# Fitting an antibody Fv to a GntR family regulator

This site on a GntR family transcriptional regulator from Streptomycetaceae poses a problem of mixed chemistry. Its strands expose aromatic and aliphatic side chains, while the neighboring loops present charges and open backbone. An antibody Fv has to cover the greasy surface while compensating any polar groups it takes away from water.

Target sequence: MIDPTSEVPRWRQAHAILVDRIRAGTYPPGSRVPSVVALSEELGISTPTAQKALRQLREDGLTYTVPGFGSYVADRSQA

Starting Fv: VH: QVQLVQSGAEVKKPGASVKVSCKASGYTFTDYAMNWVRQATGQGLEWMGWMIPNNGATGYAQKFQGRVTMTRNTSISTAYMELSSLRSEDTAVYYCARNGHIKGPIWPALLDVWGQGTTVTVSS VL: QSVLTQPPSVSAAPGQKVTISCSGSSSNIGLFLVYWYQQLPGTAPKLLIYSSSYRASGIPDRFSGSKSGTSATLGITGLQTGDEADYYCGTLDISDDVYIVFGGGTKLTVL

Predicted complex (target, then binder):
């Protein structure tokens, strides 16, 4: 899953995994994405690394955060 | 059976405040956010804000920021909405409405259970 | 004015079908799941469709929902006089601090 010997930074590897899960429907639109802590535990990465990957999803517009509730997959429609 | 029962109709003068209650039954009150939505006669639905019962956190629509306070008493499973500095345009039916589960797998902008509504009339 | 635009009214005869549109933008329907509510005369709204296309418990399959781009559609087939109501779409909007927004509502008349 995460390859510690790769030249790709761990946060980019984590981000790519999450993008693949969204694209594959493992995280369907409107569903919750893992918390920073849950992702850190699952992938064996530091919480700052997990946070950066999750932040990149939001900056990509693939997820959104609702204060007090969590983060969710956006329901993006083709233009 | 999940149910939300609201307090009775209110008649107020401009400048007064109103506090509407919403008693929940048939579910774990602290697992679901509570919303308040109002509807003026012949008009559409207007979202006022949400409140999370377990910690009291709120999010208010900007239009009502500074005039609305949403609270709860978890020991009696009751949510409250207080609107101050009332004006005639605040005349409406006020609904409480429950979100889906706050830790559920899909964030609900869904409002799955509604109270019966409370008519608030503001007359000069 | 509503952030989400619905026709003010639609009508059709019993047994026919109607569609009710809900037009939004990239800051709401383009990003978020859409919900539909039915409000019978003199009653509170009731959840009809959640997550753009799933029927709430007890809602017959002649009610359907779909979403494409920045628009959503409620379909009702086999119209009955008991379907006369106001219908509202709802979703999240992220353009301002407003989190839940509704359409202006559509009055359905069954003639």
């Amino acid at each position: 899953m995460i390859d510690p010997t790769s030249e790709v930074p761990r946060w980019r590897q984590a981000h790519a995994i999450l993008v693949d899960r969204i694209r594959a429907g493992t995280y369907p639109p409107g569903s919750r994405v893992p918390s920073v802590v849950a992702l850190s535990e699952e992938l064996g990465i530091s919480t700052p690394t997990a946070q950066k990957a999750l932040r990149q999803l939001r900056e990509d517009g693939l997820t959104y955060t609702v204060p007090g509730f969590g983060s969710y997959v956006a329901d993006r429609s083709q233009a | 059976q999940v149910q939300l029962v609201q307090s009775g109709a209110e008649v107020k003068k401009p400048g007064a405040s109103v506090k509407v209650s919403c008693k929940a039954s048939g579910y774990t009150f602290t697992d679901y956010a509570m919303n308040w939505v109002r509807q003026a006669t012949g008009q559409g639905l207007e979202w006022m804000g949400w409140m999370i019962p377990n910690n009291g956190a709120t999010g208010y629509a900007q239009k009502f920021q500074g005039r609305v306070t949403m609270t709860r008493n978890t020991s009696i499973s009751t949510a409250y909405m207080e609107l101050s500095s009332l004006r005639s345009e605040d005349t409406a039916v006020y609904y409480c409405a429950r979100n889906g589960h706050i830790k559920g797998p899909i964030w609900p902008a869904l409002l799955d259970v509604w109270g019966q509504g409370t008519t608030v009339t503001v007359s000069s | 004015q509503s952030v989400l635009t619905q026709p003010p009214s639609v009508s059709a005869a019993p047994g026919q079908k109607v569609t009710i549109s809900c037009s939004g933008s990239s800051s709401n329907i383009g990003l978020f799941l859409v919900y539909w509510y039915q409000q019978l005369p003199g009653t509170a709204p009731k959840l009809l469709i959640y997550s753009s296309s799933y029927r709430a418990s007890g809602i017959p399959d002649r009610f359907s929902g779909s979403k494409s781009g920045t628009s959503a559609t409620l379909g009702i087939t086999g119209l009955q006089t008991g379907d006369e109501a106001d219908y509202y779409c709802g979703t999240l909007d992220i353009s301002d601090d407003v989190y839940i927004v509704f359409g202006g509502g559509t009055k359905l008349t069954v003639l």

All structures and binding effects here are computational estimates that experiments would have to confirm. Heavy- and light-chain residues carry the prefixes H: and L:, target residues have none, and numbering runs sequentially along each chain.

In the starting model, H:A33, H:W50, H:I52 and H:I102 gather around F69. H:W107 lies against Y64, F69 and Y72, while L:F32 and L:L92 also meet Y64. The framework residue L:K67 forms a salt bridge with D75. Each trial is compared with the parent sequence, meaning the best design so far.

## 1. H:W107G + L:F32H + L:L92V

H:W107G + L:F32H + L:L92V is predicted to weaken binding. All three original side chains touch Y64. Glycine removes the CDR-H3 indole, histidine makes the CDR-L1 ring more polar, and valine shortens the reach of CDR-L3. Poorer coverage of the aromatic patch is plausible, but the variant cannot be placed reliably, and no single mutation can be blamed.

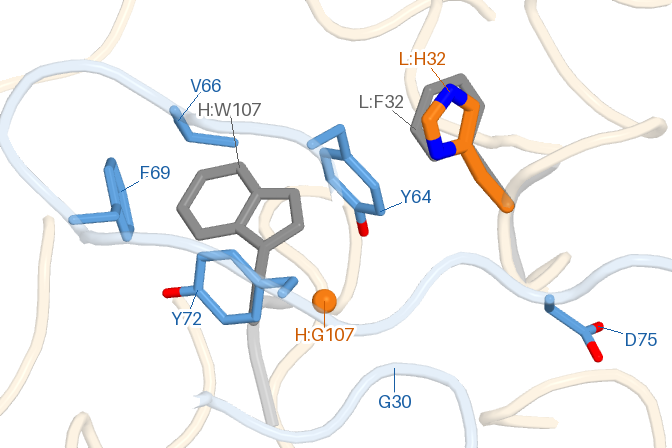
H:W107G and L:F32H near G30, Y64, F69 and Y72, with old side chains gray, new ones orange and target residues blue. Only one of the repeated predictions is pictured each time, with dashes for its possible hydrogen bonds; only those that persist from model to model count as bonds in the text.

## 2. H:A33L + H:W107F + L:Y99A

With H:A33L + H:W107F + L:Y99A, predicted binding is reduced. H:A33 in CDR-H1 sits against F69, where leucine may be too bulky, and phenylalanine offers the target less surface than tryptophan. L:Y99 in CDR-L3 has no consistent target contact, though it could support nearby loops. Without a dependable model of the complex, these remain guesses.

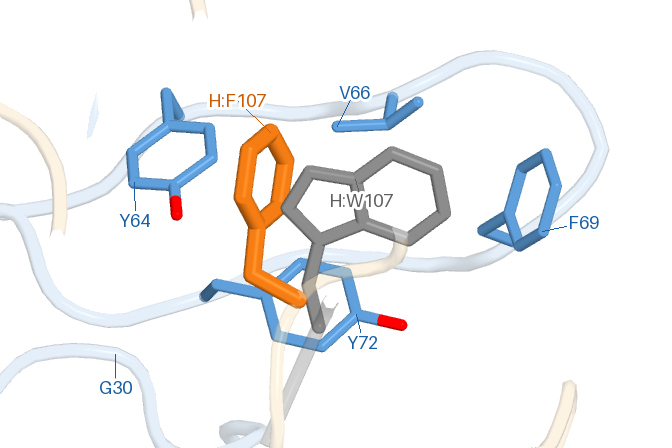
H:W107F laid onto the earlier design's pose, beside G30, Y64, V66, F69 and Y72.

## 3. H:W50Y + H:I106Q

H:W50Y + H:I106Q gives a predicted loss. In the parent sequence, H:W50 in CDR-H2 covers V66 and F69, and H:I106 in CDR-H3 rests against S31. Both mutations trade nonpolar surface for polar groups, which may suit this region poorly, although the variant's own contacts are uncertain.

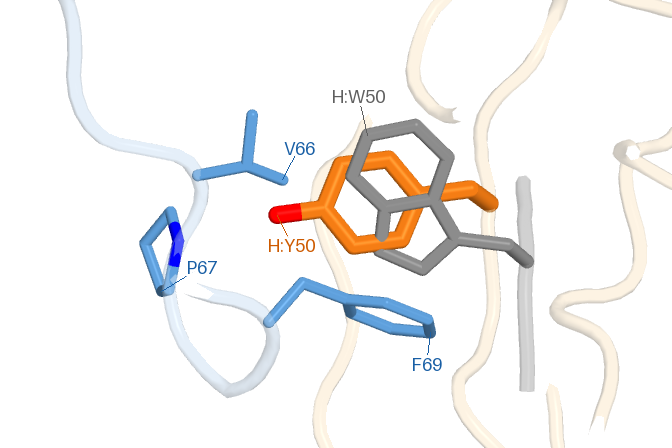
H:W50Y with target residues V66, P67 and F69.

## 4. H:G104S + H:W107F

Predicted binding is essentially unchanged by H:G104S + H:W107F, so the starting Fv remains the parent sequence. H:G104 only grazes R32 and Y72, whereas the serine makes a backbone hydrogen bond to R32. H:F107 preserves the tryptophan's backbone bond with G30 and its packing on F69 and Y72, but exchanges Y64 for V66. L:L33 also loses contact with G30. Gains and losses may cancel, and the smaller ring appears tolerable in this company.

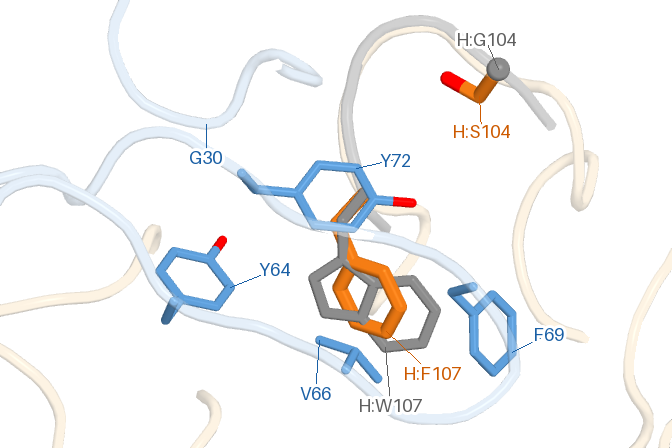
H:W107F and H:G104S with G30, Y64, V66, F69 and Y72.

## 5. H:P105S + L:S52N

H:P105S + L:S52N brings a large predicted gain and becomes the parent sequence. In CDR-L2, L:S52 hardly reaches D75, while the longer asparagine hydrogen-bonds to it; an amide donor is a natural partner for aspartate. In CDR-H3, the proline's backbone bond with R32 gives way to packing by serine.

The loop also resettles, perhaps because it is freed from the proline ring. H:I106 now lies against F69 and makes a backbone hydrogen bond to Y72, while H:I102 leaves F69. H:W107 gains contact with S31 but loses its bond with G30, and in the light chain L:K67 loses its packing against D75. Either mutation, or both, could account for the gain.

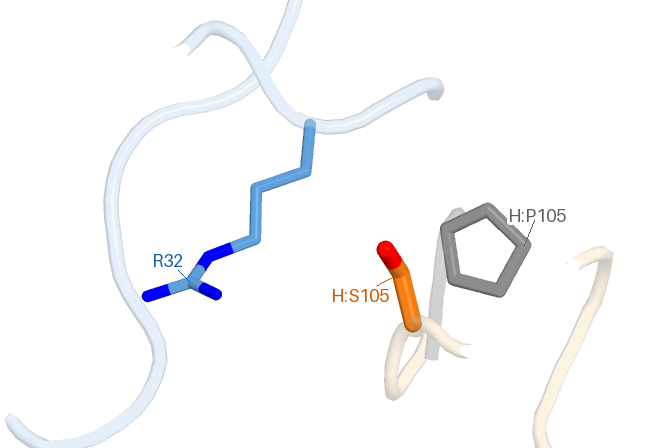
H:P105S beside target residue R32.

## 6. H:S105K + L:G30Y

The pair H:S105K + L:G30Y reduces predicted binding. Where serine packs against R32, lysine brings a positive charge close to that of the arginine. In CDR-L1, tyrosine replaces glycine's glancing contacts with packing and a backbone hydrogen bond at S77. That looks helpful, so repulsion is the likelier cause, though the bulky ring may carry its own cost.

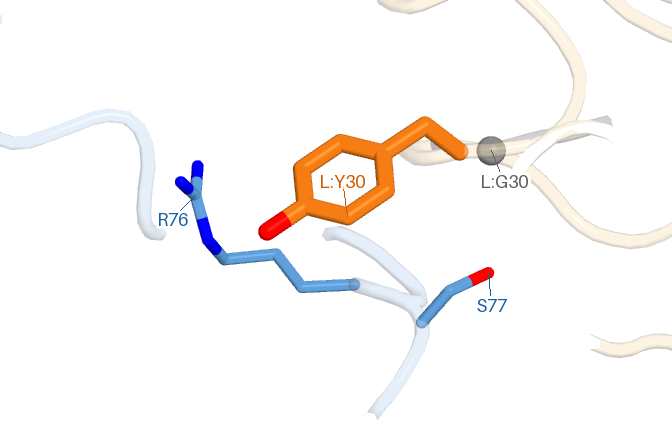
L:G30Y beside R76 and S77.

## 7. H:P108L + L:I29N + L:L92V

A large predicted loss follows H:P108L + L:I29N + L:L92V. H:P108 in CDR-H3 nestles against V66, F69 and Y72, and leucine changes both its shape and its backbone restraint. L:I29 scarcely contacts D75, but its hydrophobic side chain may support CDR-L1 from within. L:L92V again shortens a partner of Y64. No trustworthy bound arrangement emerges to help separate these effects.

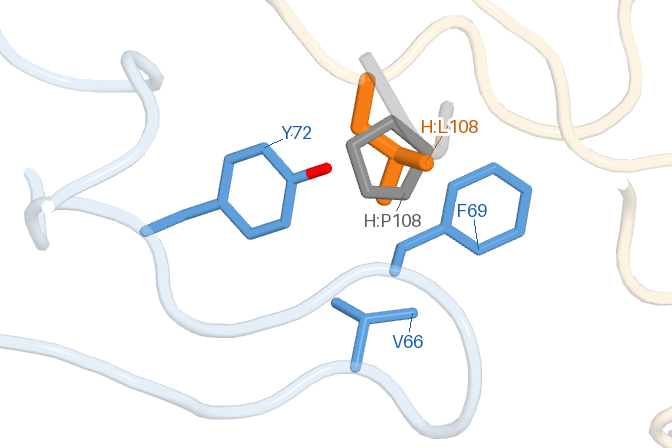
H:P108L with V66, F69 and Y72.

## 8. H:S105G + H:I106L + L:I29L

Predicted binding is reduced with H:S105G + H:I106L + L:I29L. Glycine gives up most of the serine's contact with R32 and may leave CDR-H3 too flexible. H:L106 keeps the F69 packing and the backbone bond to Y72, and L:L29 remains at the fringe of D75. The contacts point toward the glycine, but either leucine could fit less well in subtler ways.

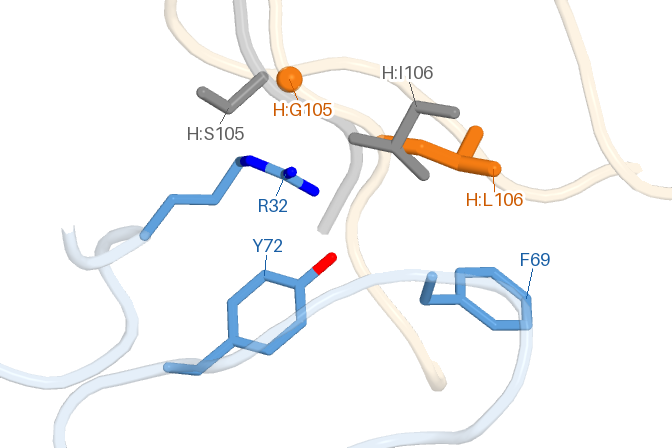
H:I106L and H:S105G with R32, F69 and Y72.

## 9. H:S105H

H:S105H leaves predicted binding about the same and is not carried forward. Histidine packs against R32 as serine does. The position apparently has room for a larger, mostly neutral side chain, which supports charge over size as the difficulty with lysine.

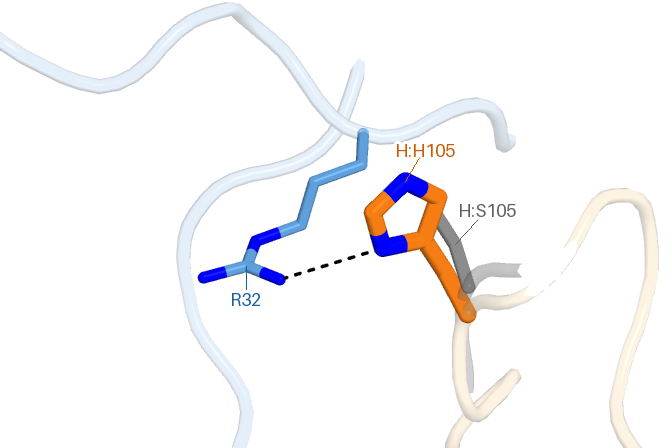
H:S105H next to R32.

## 10. H:S105R + L:L31D + L:L33V

H:S105R + L:L31D + L:L33V is predicted to weaken binding sharply. In the parent sequence, H:S105 touches R32, L:L31 shares a backbone bond with D75 and packs against R76, and L:L33 contacts G30 and D75. Arginine near R32 and aspartate near D75 could each introduce repulsion. The variant's placement is too uncertain to check this, and the valine's effect cannot be read from this combination.

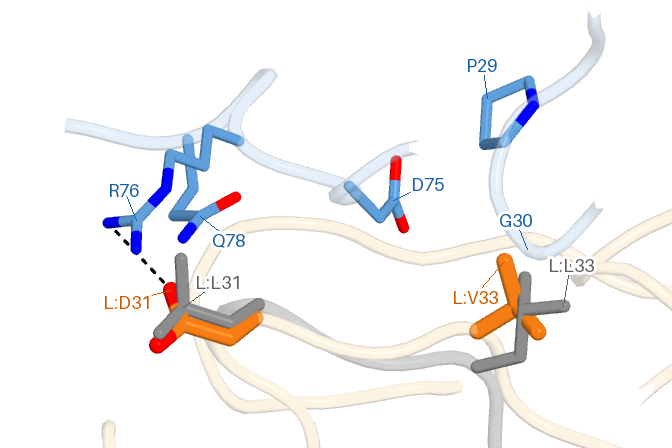
L:L31D and L:L33V with P29, G30, D75 and R76.

## 11. L:G30A

L:G30A makes no appreciable difference to predicted binding, and glycine stays. L:G30 only brushes D75, R76 and S77, while alanine forms a backbone hydrogen bond with S77. An exposed bond like this may earn little because it replaces bonds to water.

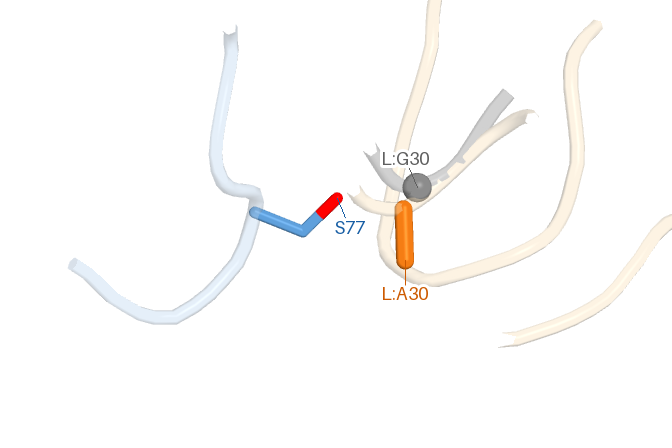
L:G30A next to S77.

## 12. L:N52H

The single mutation L:N52H produces a predicted loss. Asparagine's hydrogen bond to D75 disappears, leaving only marginal contact. Histidine can also donate a hydrogen bond, but its ring presumably cannot adopt the required geometry here. This suggests that the asparagine contributes to the gain in trial 5.

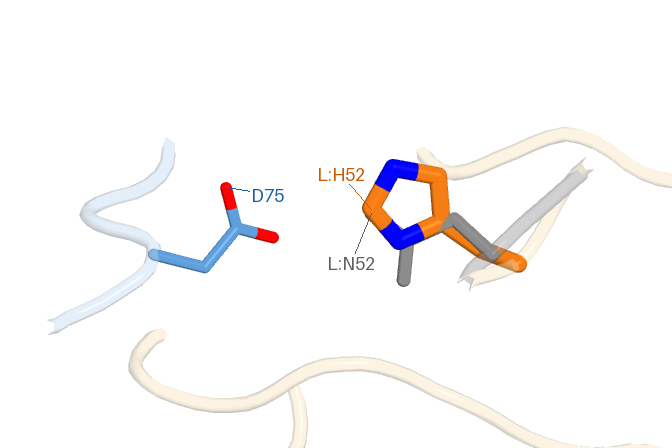
L:N52H beside D75.

## 13. H:I52L + L:L31P

After H:I52L + L:L31P, predicted binding is effectively unchanged, and neither mutation is kept. In CDR-H2, leucine retains the F69 contact and adds G68. In CDR-L1, proline keeps the backbone bond with D75 but loses the packing against R76. The two could be individually neutral or could offset each other.

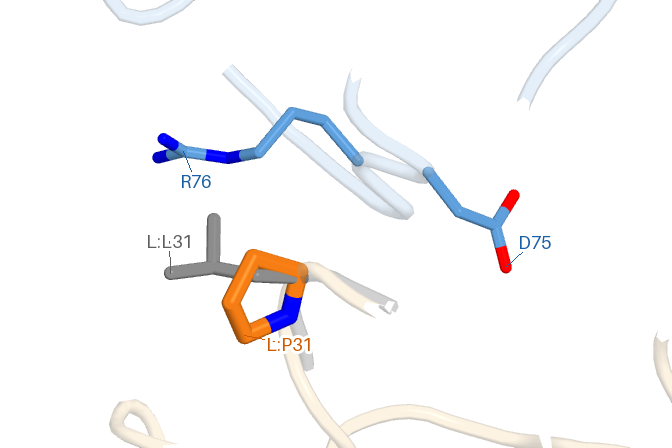
L:L31P with D75 and R76.

## 14. L:L31P

On its own, L:L31P is also neutral for predicted binding, so the parent sequence stands. Again the D75 bond survives and the R76 contact goes. Proline has no amide hydrogen, so the bond presumably uses its carbonyl oxygen. The leucine's packing seems dispensable, and by comparison with trial 13, H:I52L probably has little effect too.

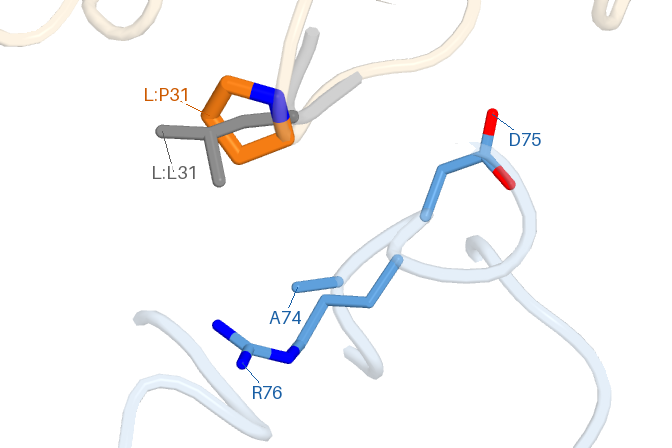
L:L31P with A74, D75 and R76.

## 15. L:L33V

Predicted binding is improved by L:L33V, which joins the parent sequence. Valine keeps this CDR-L1 position in contact with G30 and D75 and adds P29. Its shorter, β-branched side chain may sit more snugly against the target's proline-glycine loop. The loss in trial 10 therefore probably comes from one or both of the charged mutations that accompany it there.

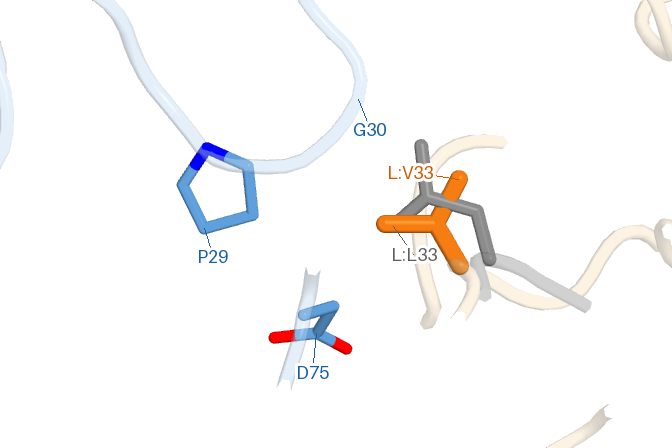
L:L33V with P29, G30 and D75.

## 16. H:W107S + L:D97G + L:V98M

H:W107S + L:D97G + L:V98M is predicted to strengthen binding, and all three mutations are kept. By now H:W107 packs against G30 and S31 rather than the aromatic patch, which may make its indole expendable; serine only skims G30 and Y72. In CDR-L3, methionine takes over valine's contact with V66, where its flexible chain may fit better. Neither L:D97 nor its replacement touches the target consistently. Elsewhere, H:K103 gains contact with P28 and H:N99 loses contact with F69. These contacts do not clearly explain the gain, which belongs to the combination.

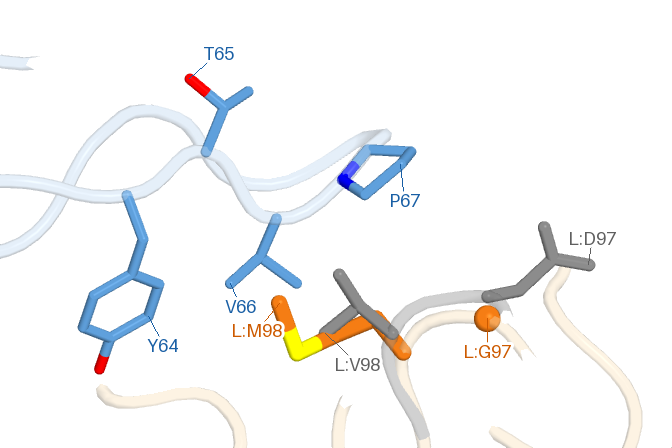
L:V98M and L:D97G with Y64, T65, V66 and P67.

## The highest-ranked design

The trial 16 variant ranks best, with a confidently modelled interface and a large predicted gain over the start. It carries H:P105S + H:W107S + L:L33V + L:S52N + L:D97G + L:V98M.

Its sequence: VH: QVQLVQSGAEVKKPGASVKVSCKASGYTFTDYAMNWVRQATGQGLEWMGWMIPNNGATGYAQKFQGRVTMTRNTSISTAYMELSSLRSEDTAVYYCARNGHIKGSISPALLDVWGQGTTVTVSS VL: QSVLTQPPSVSAAPGQKVTISCSGSSSNIGLFVVYWYQQLPGTAPKLLIYSNSYRASGIPDRFSGSKSGTSATLGITGLQTGDEADYYCGTLDISDGMYIVFGGGTKLTVL

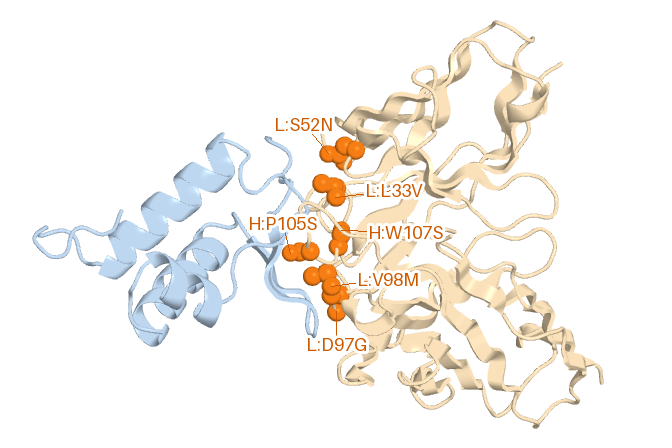
The whole complex, with the target pale blue, the binder pale orange and side chains that differ from the start as orange spheres.

## What this target wants from a binder

The predictions favor nonpolar cover over Y64, V66, F69 and Y72. In the best model, H:A33, H:W50, H:I52, H:I106 and H:P108 surround F69, L:F32 and L:L92 meet Y64, and L:M98 lies against V66. Support for these side chains comes mostly from combined mutations, so their individual importance is uncertain. Tryptophan at H:107 appears unnecessary in the resettled CDR-H3, at least alongside the CDR-L3 changes.

The clearest single-position preferences lie along the target's loops: asparagine over histidine at L:52, hydrogen-bonding to D75, and valine over leucine at L:33, against P29 and G30. L:K67 supplies the countercharge to D75 but is never varied. L:31 seems to work through its backbone and accepts leucine or proline, while H:105 accepts serine or histidine beside R32.

The predictions disfavor combinations that put a positive charge at H:105 or a negative one at L:31, as well as those that replace H:P108 or shorten L:L92. An extra hydrogen bond at the rim does not by itself improve predicted binding.